# Substitutions in a minibinder against a Chitinophaga DUF4440 protein

The binder covers a surface made mostly of β-strands, with a few adjoining loop residues, on a DUF4440 domain-containing protein from Chitinophaga. All structures here are models, and every gain, loss or tie is calculated rather than measured.

Target sequence: MNLTATASSMIIDFHVDIAKWFRADESLSKDQLLQYFSADFHMEGPGGNTMGLSELAAWLPVAQGSRPDIVITIDKLEVFSTFHHTLAYYEEKQEMKDKTTVRRSSAVFRMEDGKLKWWQLKEEWI

Starting minibinder, 88 residues: RRRRRRRRRRRVIVITIYLNFRDARRIYRILERLFRRFQRRRRRRGGRREYEVEFINMDTGRVIRMSLEHALYFIRMHEIFEEEERRQ

Predicted complex (target, then binder):
């Protein structure tokens, strides 16, 4: 498995999927979105708030359909891999009709039972 | 309203690091000391100075930029992974 290519695809694909979720696209399930993440997932959001997998799962129904005009763009993606872990940096722009936000992210992935999983995420506003 | 547009622009000092994974622990210690000094000055003086870090990938020339706090997290993750590989 090429961990760098896999992590890059996961980052791009997840943001395509979460944008569909924000638009209430019925082709996606909550379980499909959660499959990206480790059971031990932990993140720090741009305001310093923290969230684990259970909080993320509780948030997904609230998020569904909440941003019907959203466009998400990933930029400056840089990935660094070891044998067992992958560290990535990227910038995420979210555009809506009346609002645009940009955040910087560091994402950490690790191998779990032969599959690469999103283990940690740190975000900050630009 | 929007307080950000009414505030004076903060001075941003950019620290440029050529990313060398052999030196991750040393880089972390340097940035940590700078961060602690920065935090002390803010408490005493209500400081308006901010630091950002640019990491330059020596193999590709690509640049990533983040806050000092974020950079500590980023380089710490590098340090931990490199240590785990050496033990394997």
């Amino acid at each position: 498995m090429n961990l760098t290519a896999t992590a890059s695809s996961m980052i791009i694909d997840f943001h395509v999927d979460i944008a569909k979720w924000f638009r209430a696209d019925e082709s996606l399930s909550k379980d499909q979105l959660l499959q990206y993440f480790s059971a031990d997932f932990h993140m720090e959001g741009p305001g310093g708030n923290t969230m684990g997998l259970s909080e993320l799962a509780a948030w997904l129904p609230v998020a569904q359909g909440s941003r019907p005009d959203i466009v998400i763009t990933i930029d400056k993606l840089e990935v660094f891999s070891t044998f067992h872990h992958t560290l990535a940096y990227y910038e995420e722009k979210q555009e809506m009709k009346d609002k645009t936000t940009v955040r910087r992210s560091s994402a950490v992935f690790r191998m779990e039972d032969g599959k690469l999983k999103w283990w940690q995420l740190k975000e900050e506003w630009i | 309203r929007r307080r950000r547009r009414r505030r004076r622009r903060r001075r941003v000092i950019v620290i440029t690091i050529y990313l060398n994974f052999r030196d991750a622990r040393r880089i972390y210690r340097i940035l940590e000391r700078l961060f602690r000094r920065f935090q002390r000055r803010r408490r005493r003086r209500g400081g308006r100075r901010e630091y950002e870090v640019e990491f330059i990938n020596m193999d590709t020339g690509r640049v990533i930029r983040m806050s000092l706090e974020h950079a500590l997290y980023f380089i710490r993750m590098h340090e931990i992974f490199e240590e785990e590989e050496r033990r394997q």

Each design makes one substitution in the baseline, the best binder up to that point.

Design 1. N to S at position 20 changes a binder loop residue that has no steady contact with the target. The predicted effect on binding is neutral, and the baseline stays. Serine makes no lasting contact either, which probably explains the tie, although binder F81 now touches target T82.

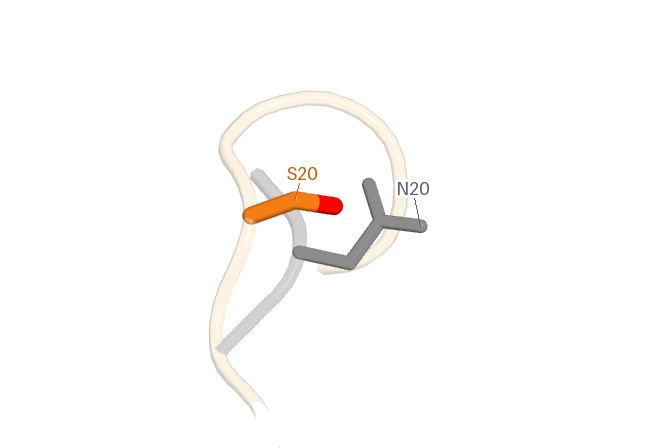
N to S at position 20, with no target residue near enough to draw; close-ups show old side chains in gray, new ones in orange and target residues in blue. Only one of the repeated predictions is pictured each time, with dashes for its possible hydrogen bonds; the description keeps to bonds found in a majority of the models.

Design 2. I to M at position 64 alters a residue in the binder's third strand that rests against target E78 and Y89. The modelled interaction is reinforced, and this becomes the baseline. Methionine keeps those neighbors and also reaches target F80. Its longer, flexible chain probably fits between the aromatic rings better than branched isoleucine does.

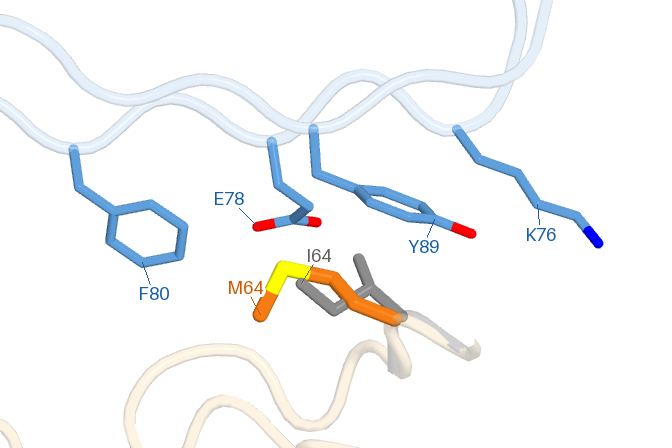
I to M at position 64, with target K76, E78, F80 and Y89.

Design 3. M to Q at position 66, in the same strand, replaces a side chain lying against target Y89. The variant is predicted to associate far less readily, so methionine stays. Glutamine still meets Y89, but binder E84 and E85 lose hydrogen bonds to target H85 and the F83 backbone. A polar amide may be costly to bury beside this ring.

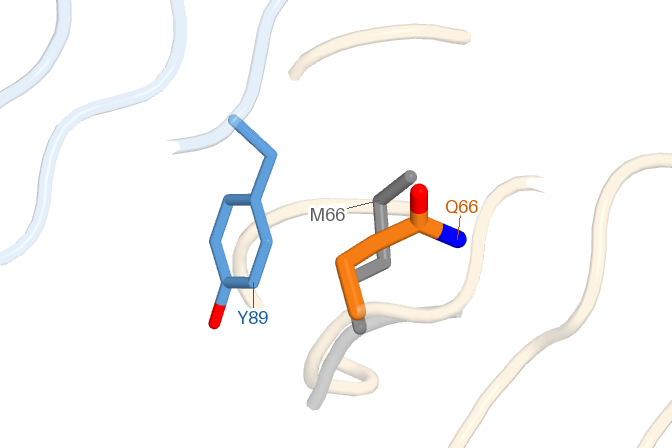
M to Q at position 66 in an overlay, with target Y89.

Design 4. R to D at position 65 reverses a charge in the third strand. The arginine hydrogen-bonds through its backbone to target Y89 and R104, with its positive charge close to R104. The computed verdict is neutral, and the baseline is unchanged. Aspartate keeps the backbone bonds and removes the like-charge pairing, while binder H70 gains contact with both target residues. The repulsion apparently costs little.

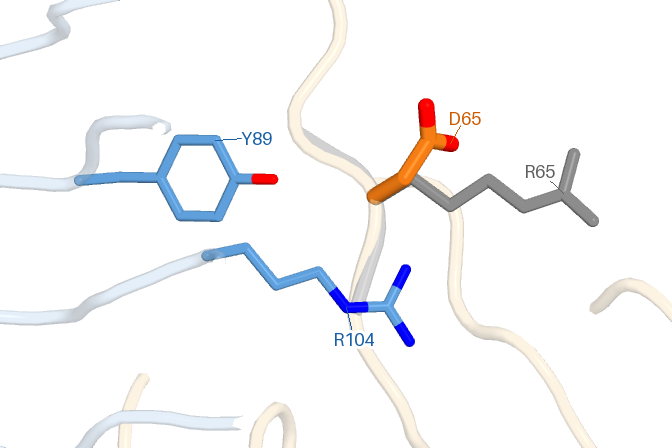
R to D at position 65, with target Y89 and R104.

Design 5. M to Y at position 77 changes a residue in the binder's second helix that touches target L87 and V108. The variant is predicted to bind less avidly than the baseline and is dropped. Tyrosine keeps V108 but leaves L87 for target W119 and Q120, hydrogen-bonding to the latter. Binder F81 loses V108, and E84 and E85 lose hydrogen bonds, suggesting that the bulky ring unsettles the helix.

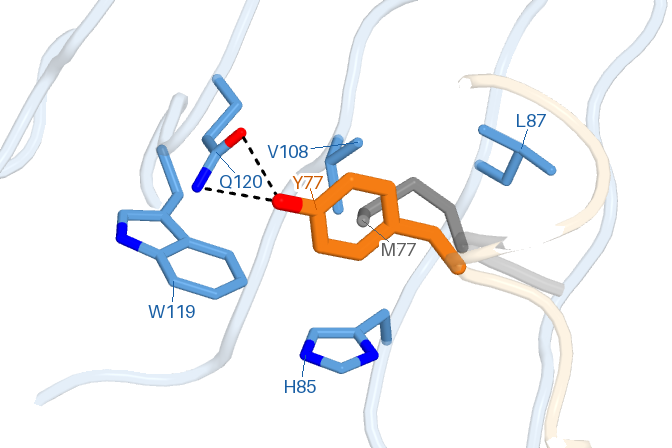
M to Y at position 77, with target L87, V108, W119 and Q120.

Design 6. Y to R at position 73, on the same helix, replaces a ring that lies against target S106 and K122 and hydrogen-bonds to Q120. The predicted effect is strongly detrimental, and tyrosine is retained. The variant cannot be placed reliably on the target, so its contacts are unknown. Trading a flat ring for a positive charge beside K122 is a plausible cause.

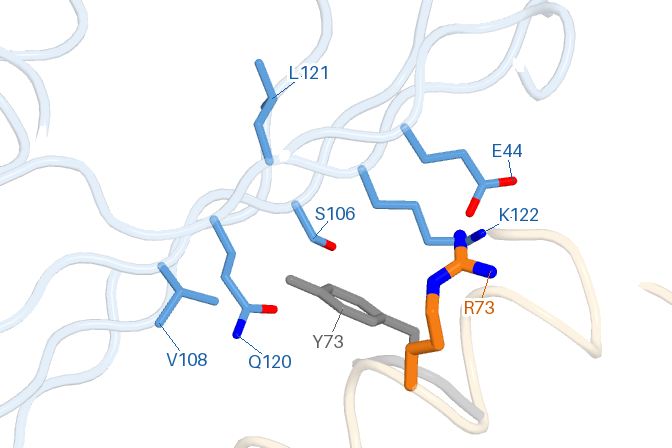
Y to R at position 73 in an overlay, with target S106, Q120 and K122.

Design 7. R to Y at position 65 returns to the strand residue whose backbone bonds to target Y89 and R104. The modelled interaction is severely undermined, and the substitution is discarded. The bond to Y89 survives, but the one to R104 goes, as does binder E85's bond to the target F83 backbone. The binder may have shifted, though the contacts do not show why.

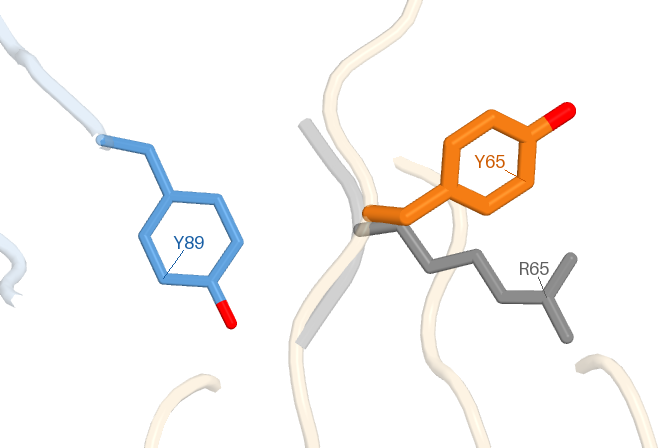
R to Y at position 65 in an overlay, with target Y89.

Design 8. M to Y at position 66 puts a ring where methionine meets target Y89. The variant is expected to associate less readily, leaving the baseline in place. Tyrosine keeps that contact and adds a hydrogen bond to target S106, and binder E85 now touches target F83. Taken with the glutamine result, this suggests that the site prefers a pliable, nonpolar chain.

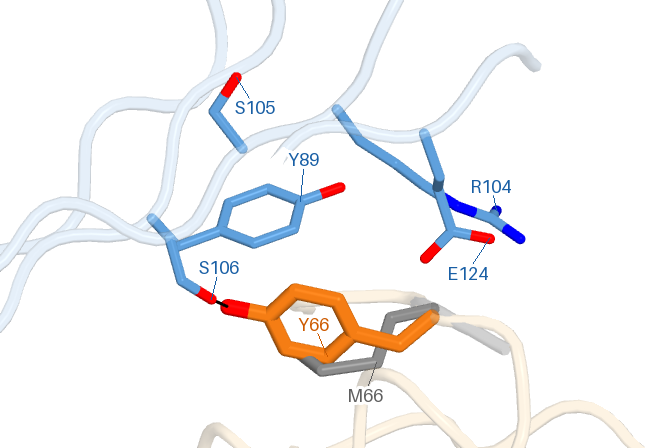
M to Y at position 66, with target Y89, R104 and S106.

Design 9. F to I at position 74 changes a second-helix residue seated against target F80 and L87. The computed verdict is strongly unfavorable, so phenylalanine stays. Isoleucine touches target Y89 and S106 instead. Binder M64 loses target F80, binder E52 its salt bridge to target R104, and binder R65 its backbone bond to target Y89. Being hydrophobic seems insufficient without the ring's size and shape.

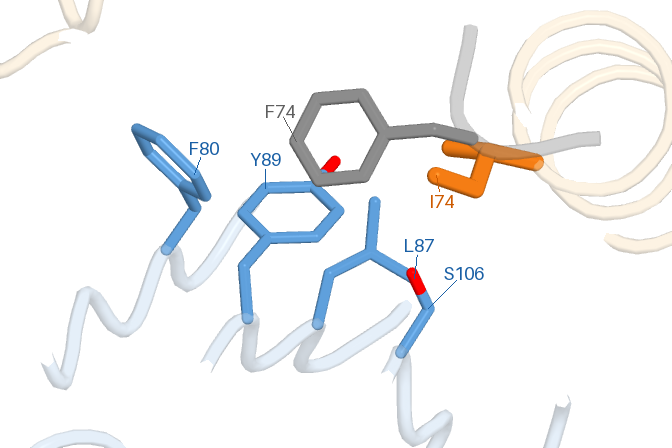
F to I at position 74, with target F80, L87, Y89 and S106.

Design 10. H to F at position 78, one helical turn along, replaces a histidine that only grazes target L87. The variant is predicted to bind more avidly and becomes the baseline, carrying M64 with it. Phenylalanine settles against target F80 and L87, and binder F81 gains target T86. A nonpolar ring probably covers this hydrophobic patch better than polar histidine can.

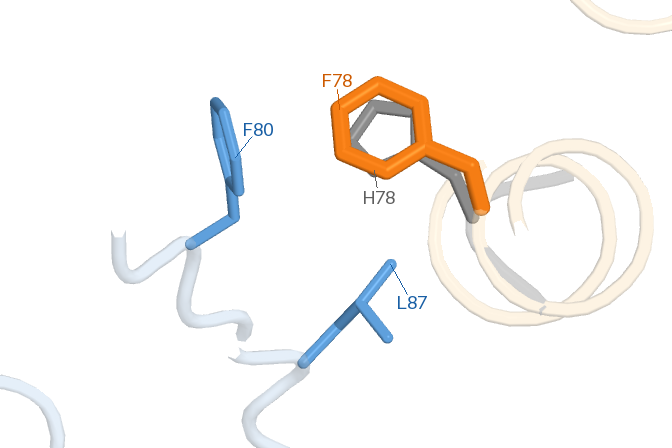
H to F at position 78, with target F80 and L87.

Design 11. E to Q at position 84 removes the charge from a second-helix residue that hydrogen-bonds to target H85. The modelled effect is neutral, and glutamate is kept. Glutamine makes the same bond, so the charge appears dispensable. Binder F81 loses target T86 without evident cost.

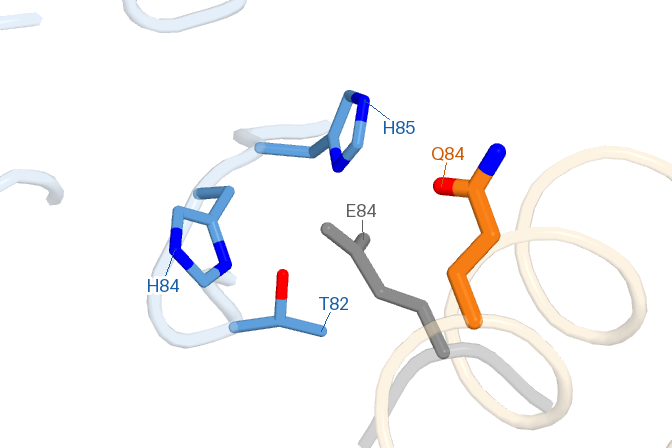
E to Q at position 84, with target T82, H84 and H85.

Design 12. Y to R at position 73 is repeated on the baseline containing F78, where the tyrosine touches target S106, V108 and K122 and hydrogen-bonds to Q120. The predicted interaction is weakened, less severely than before, and tyrosine stays. Arginine keeps Q120 and K122 but gives up S106 and V108, and binder Q88 loses its hydrogen bond to target H84. The ring's broad face seems to matter beyond its hydrogen bond.

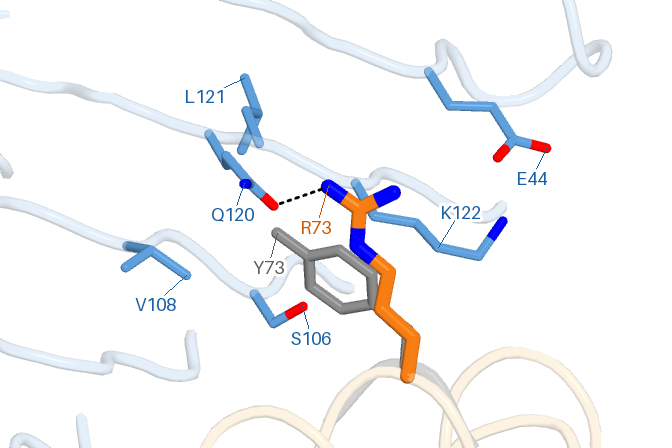
Y to R at position 73, with target S106, V108, Q120 and K122.

Design 13. E to L at position 54 alters a residue in the binder's second strand with no lasting target contact. The variant is computed to associate far less readily and is not kept. Leucine has no steady contact either, and binder Y73 loses target V108. This hardly explains so large a drop, and an effect on the binder's own fold is only a guess.

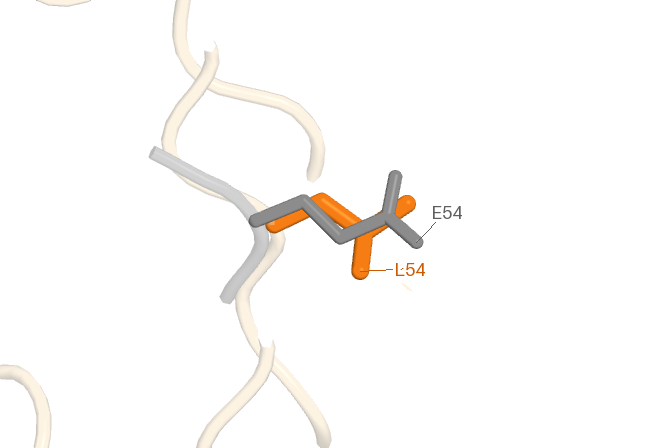
E to L at position 54, with no target residue near enough to draw.

Design 14. F to E at position 74 swaps the ring lying on target F80 and L87 for a carboxylate. The predicted verdict is strongly unfavorable, and the baseline holds. No dependable bound arrangement emerges. Like isoleucine, glutamate lacks the ring, and it would probably also bury a charge against nonpolar side chains.

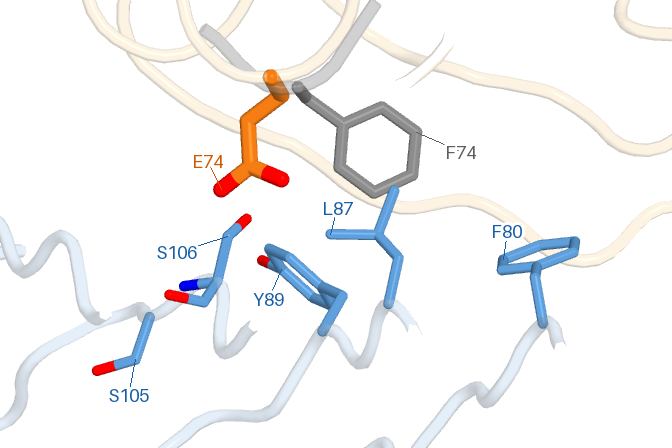
F to E at position 74 in an overlay, with target F80, L87 and Y89.

Design 15. R to Y at position 65 is repeated with F78 present, the arginine's backbone still bonding to target Y89 and R104. The variant is expected to bind about as well as the baseline, which stays. This time both backbone bonds survive. Binder H70 gains target Y89 and R104 and binder I80 reaches target W119, while binder L19 and F78 lose target F80. Across this position's variants, the outcome seems to follow the backbone bonds more than the side chain.

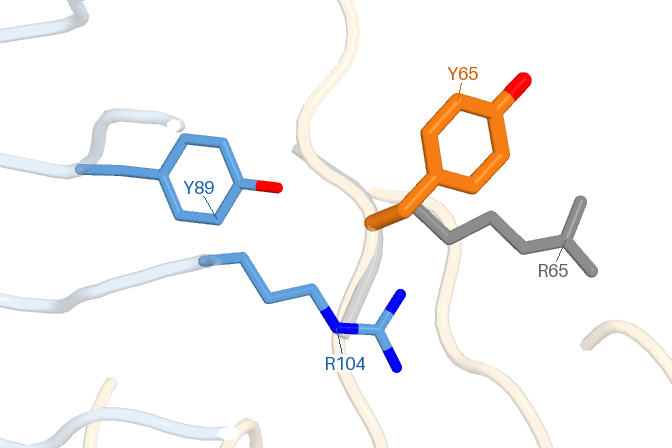
R to Y at position 65, with target Y89 and R104.

Design 16. S to A at position 67 removes a hydroxyl at the end of the binder's third strand, where serine hydrogen-bonds to target E124 through both backbone and side chain. The computed effect is strongly detrimental, so serine is retained. The variant's placement on the target is uncertain. Alanine cannot make the side-chain bond, which may anchor this edge of the interface.

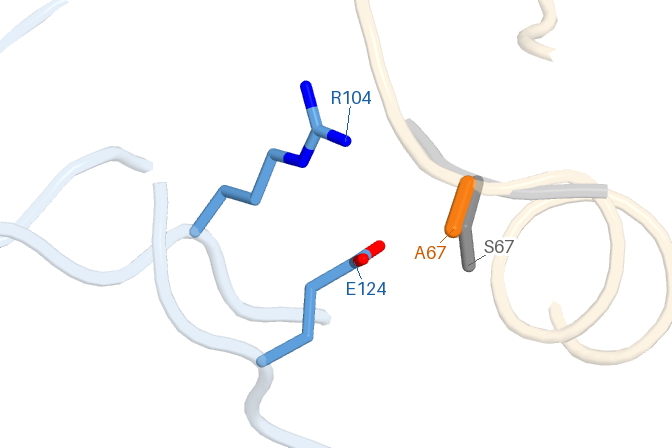
S to A at position 67 in an overlay, with target R104 and E124.

Design 17. F to N at position 81 replaces a second-helix ring surrounded by target T82, H85, T86, L87 and V108. The modelled interaction is badly undermined, and the variant is dropped. Asparagine touches and hydrogen-bonds to T82 and H85 but leaves the rest, and binder E84, E85 and Q88 also lose contacts. The new bonds apparently cannot replace the buried nonpolar surface.

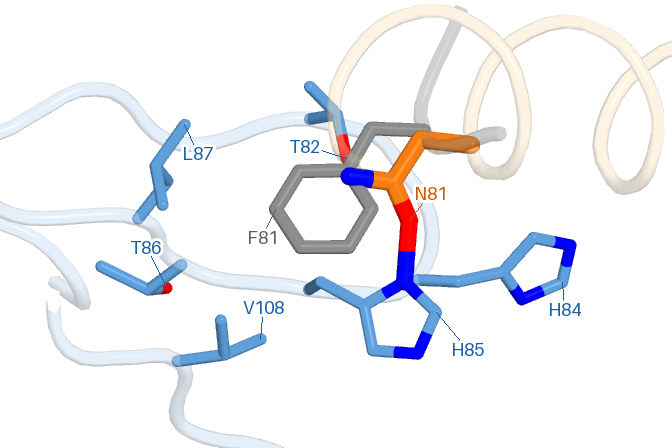
F to N at position 81, with target T82, H85, T86, L87 and V108.

Design 18. M to K at position 64 puts a charge where methionine lies among target E78, F80 and Y89. The variant is predicted to associate far less readily, so methionine stays. Lysine forms a salt bridge with E78 and still touches both rings, but binder L19 and N57 lose F80, and binder T60 loses its hydrogen bond to E78. The bridge probably fails to repay placing a charge in this aromatic setting.

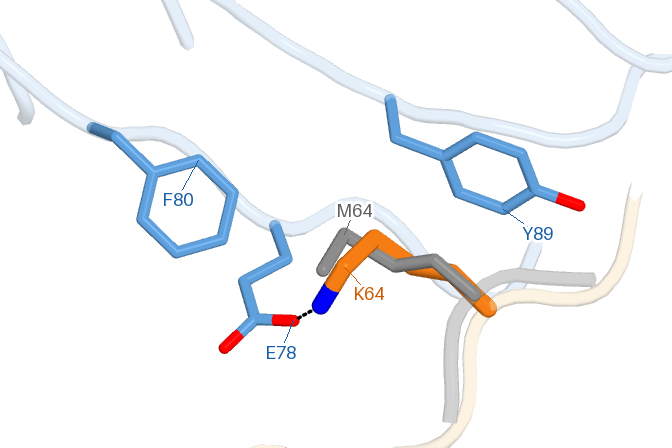
M to K at position 64, with target E78, F80 and Y89.

The best binder is design 10, which combines I to M at position 64 with H to F at position 78. Its interface is modelled with confidence, and it is predicted to bind far better than the starting sequence.

Final sequence: RRRRRRRRRRRVIVITIYLNFRDARRIYRILERLFRRFQRRRRRRGGRREYEVEFINMDTGRVMRMSLEHALYFIRMFEIFEEEERRQ

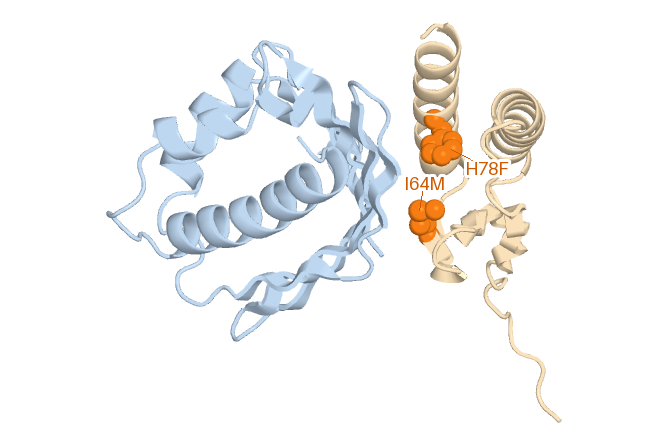
The final complex, with the target in pale blue, the binder in pale orange and the substituted side chains at positions 64 and 78 as orange spheres.

The predictions favor close nonpolar coverage of target F80, L87, Y89 and V108. On the binder, that means flexible methionines at 64, 66 and 77 and phenylalanines at 74, 78 and 81. At the polar edge, they favor tyrosine at 73 beside target Q120 and K122, serine at 67 bonding to target E124, and intact backbone bonds from position 65 to target Y89 and R104.

Binder positions 20 and 84 tolerate conservative changes, and 65 accepts aspartate, with tyrosine depending on the background. The models disfavor charges at 64, 73 and 74, amides at 66 and 81, tyrosine at 66 and 77, and isoleucine at 74, even where a new hydrogen bond or salt bridge forms. They also favor keeping binder E54, although it has no steady contact with the target.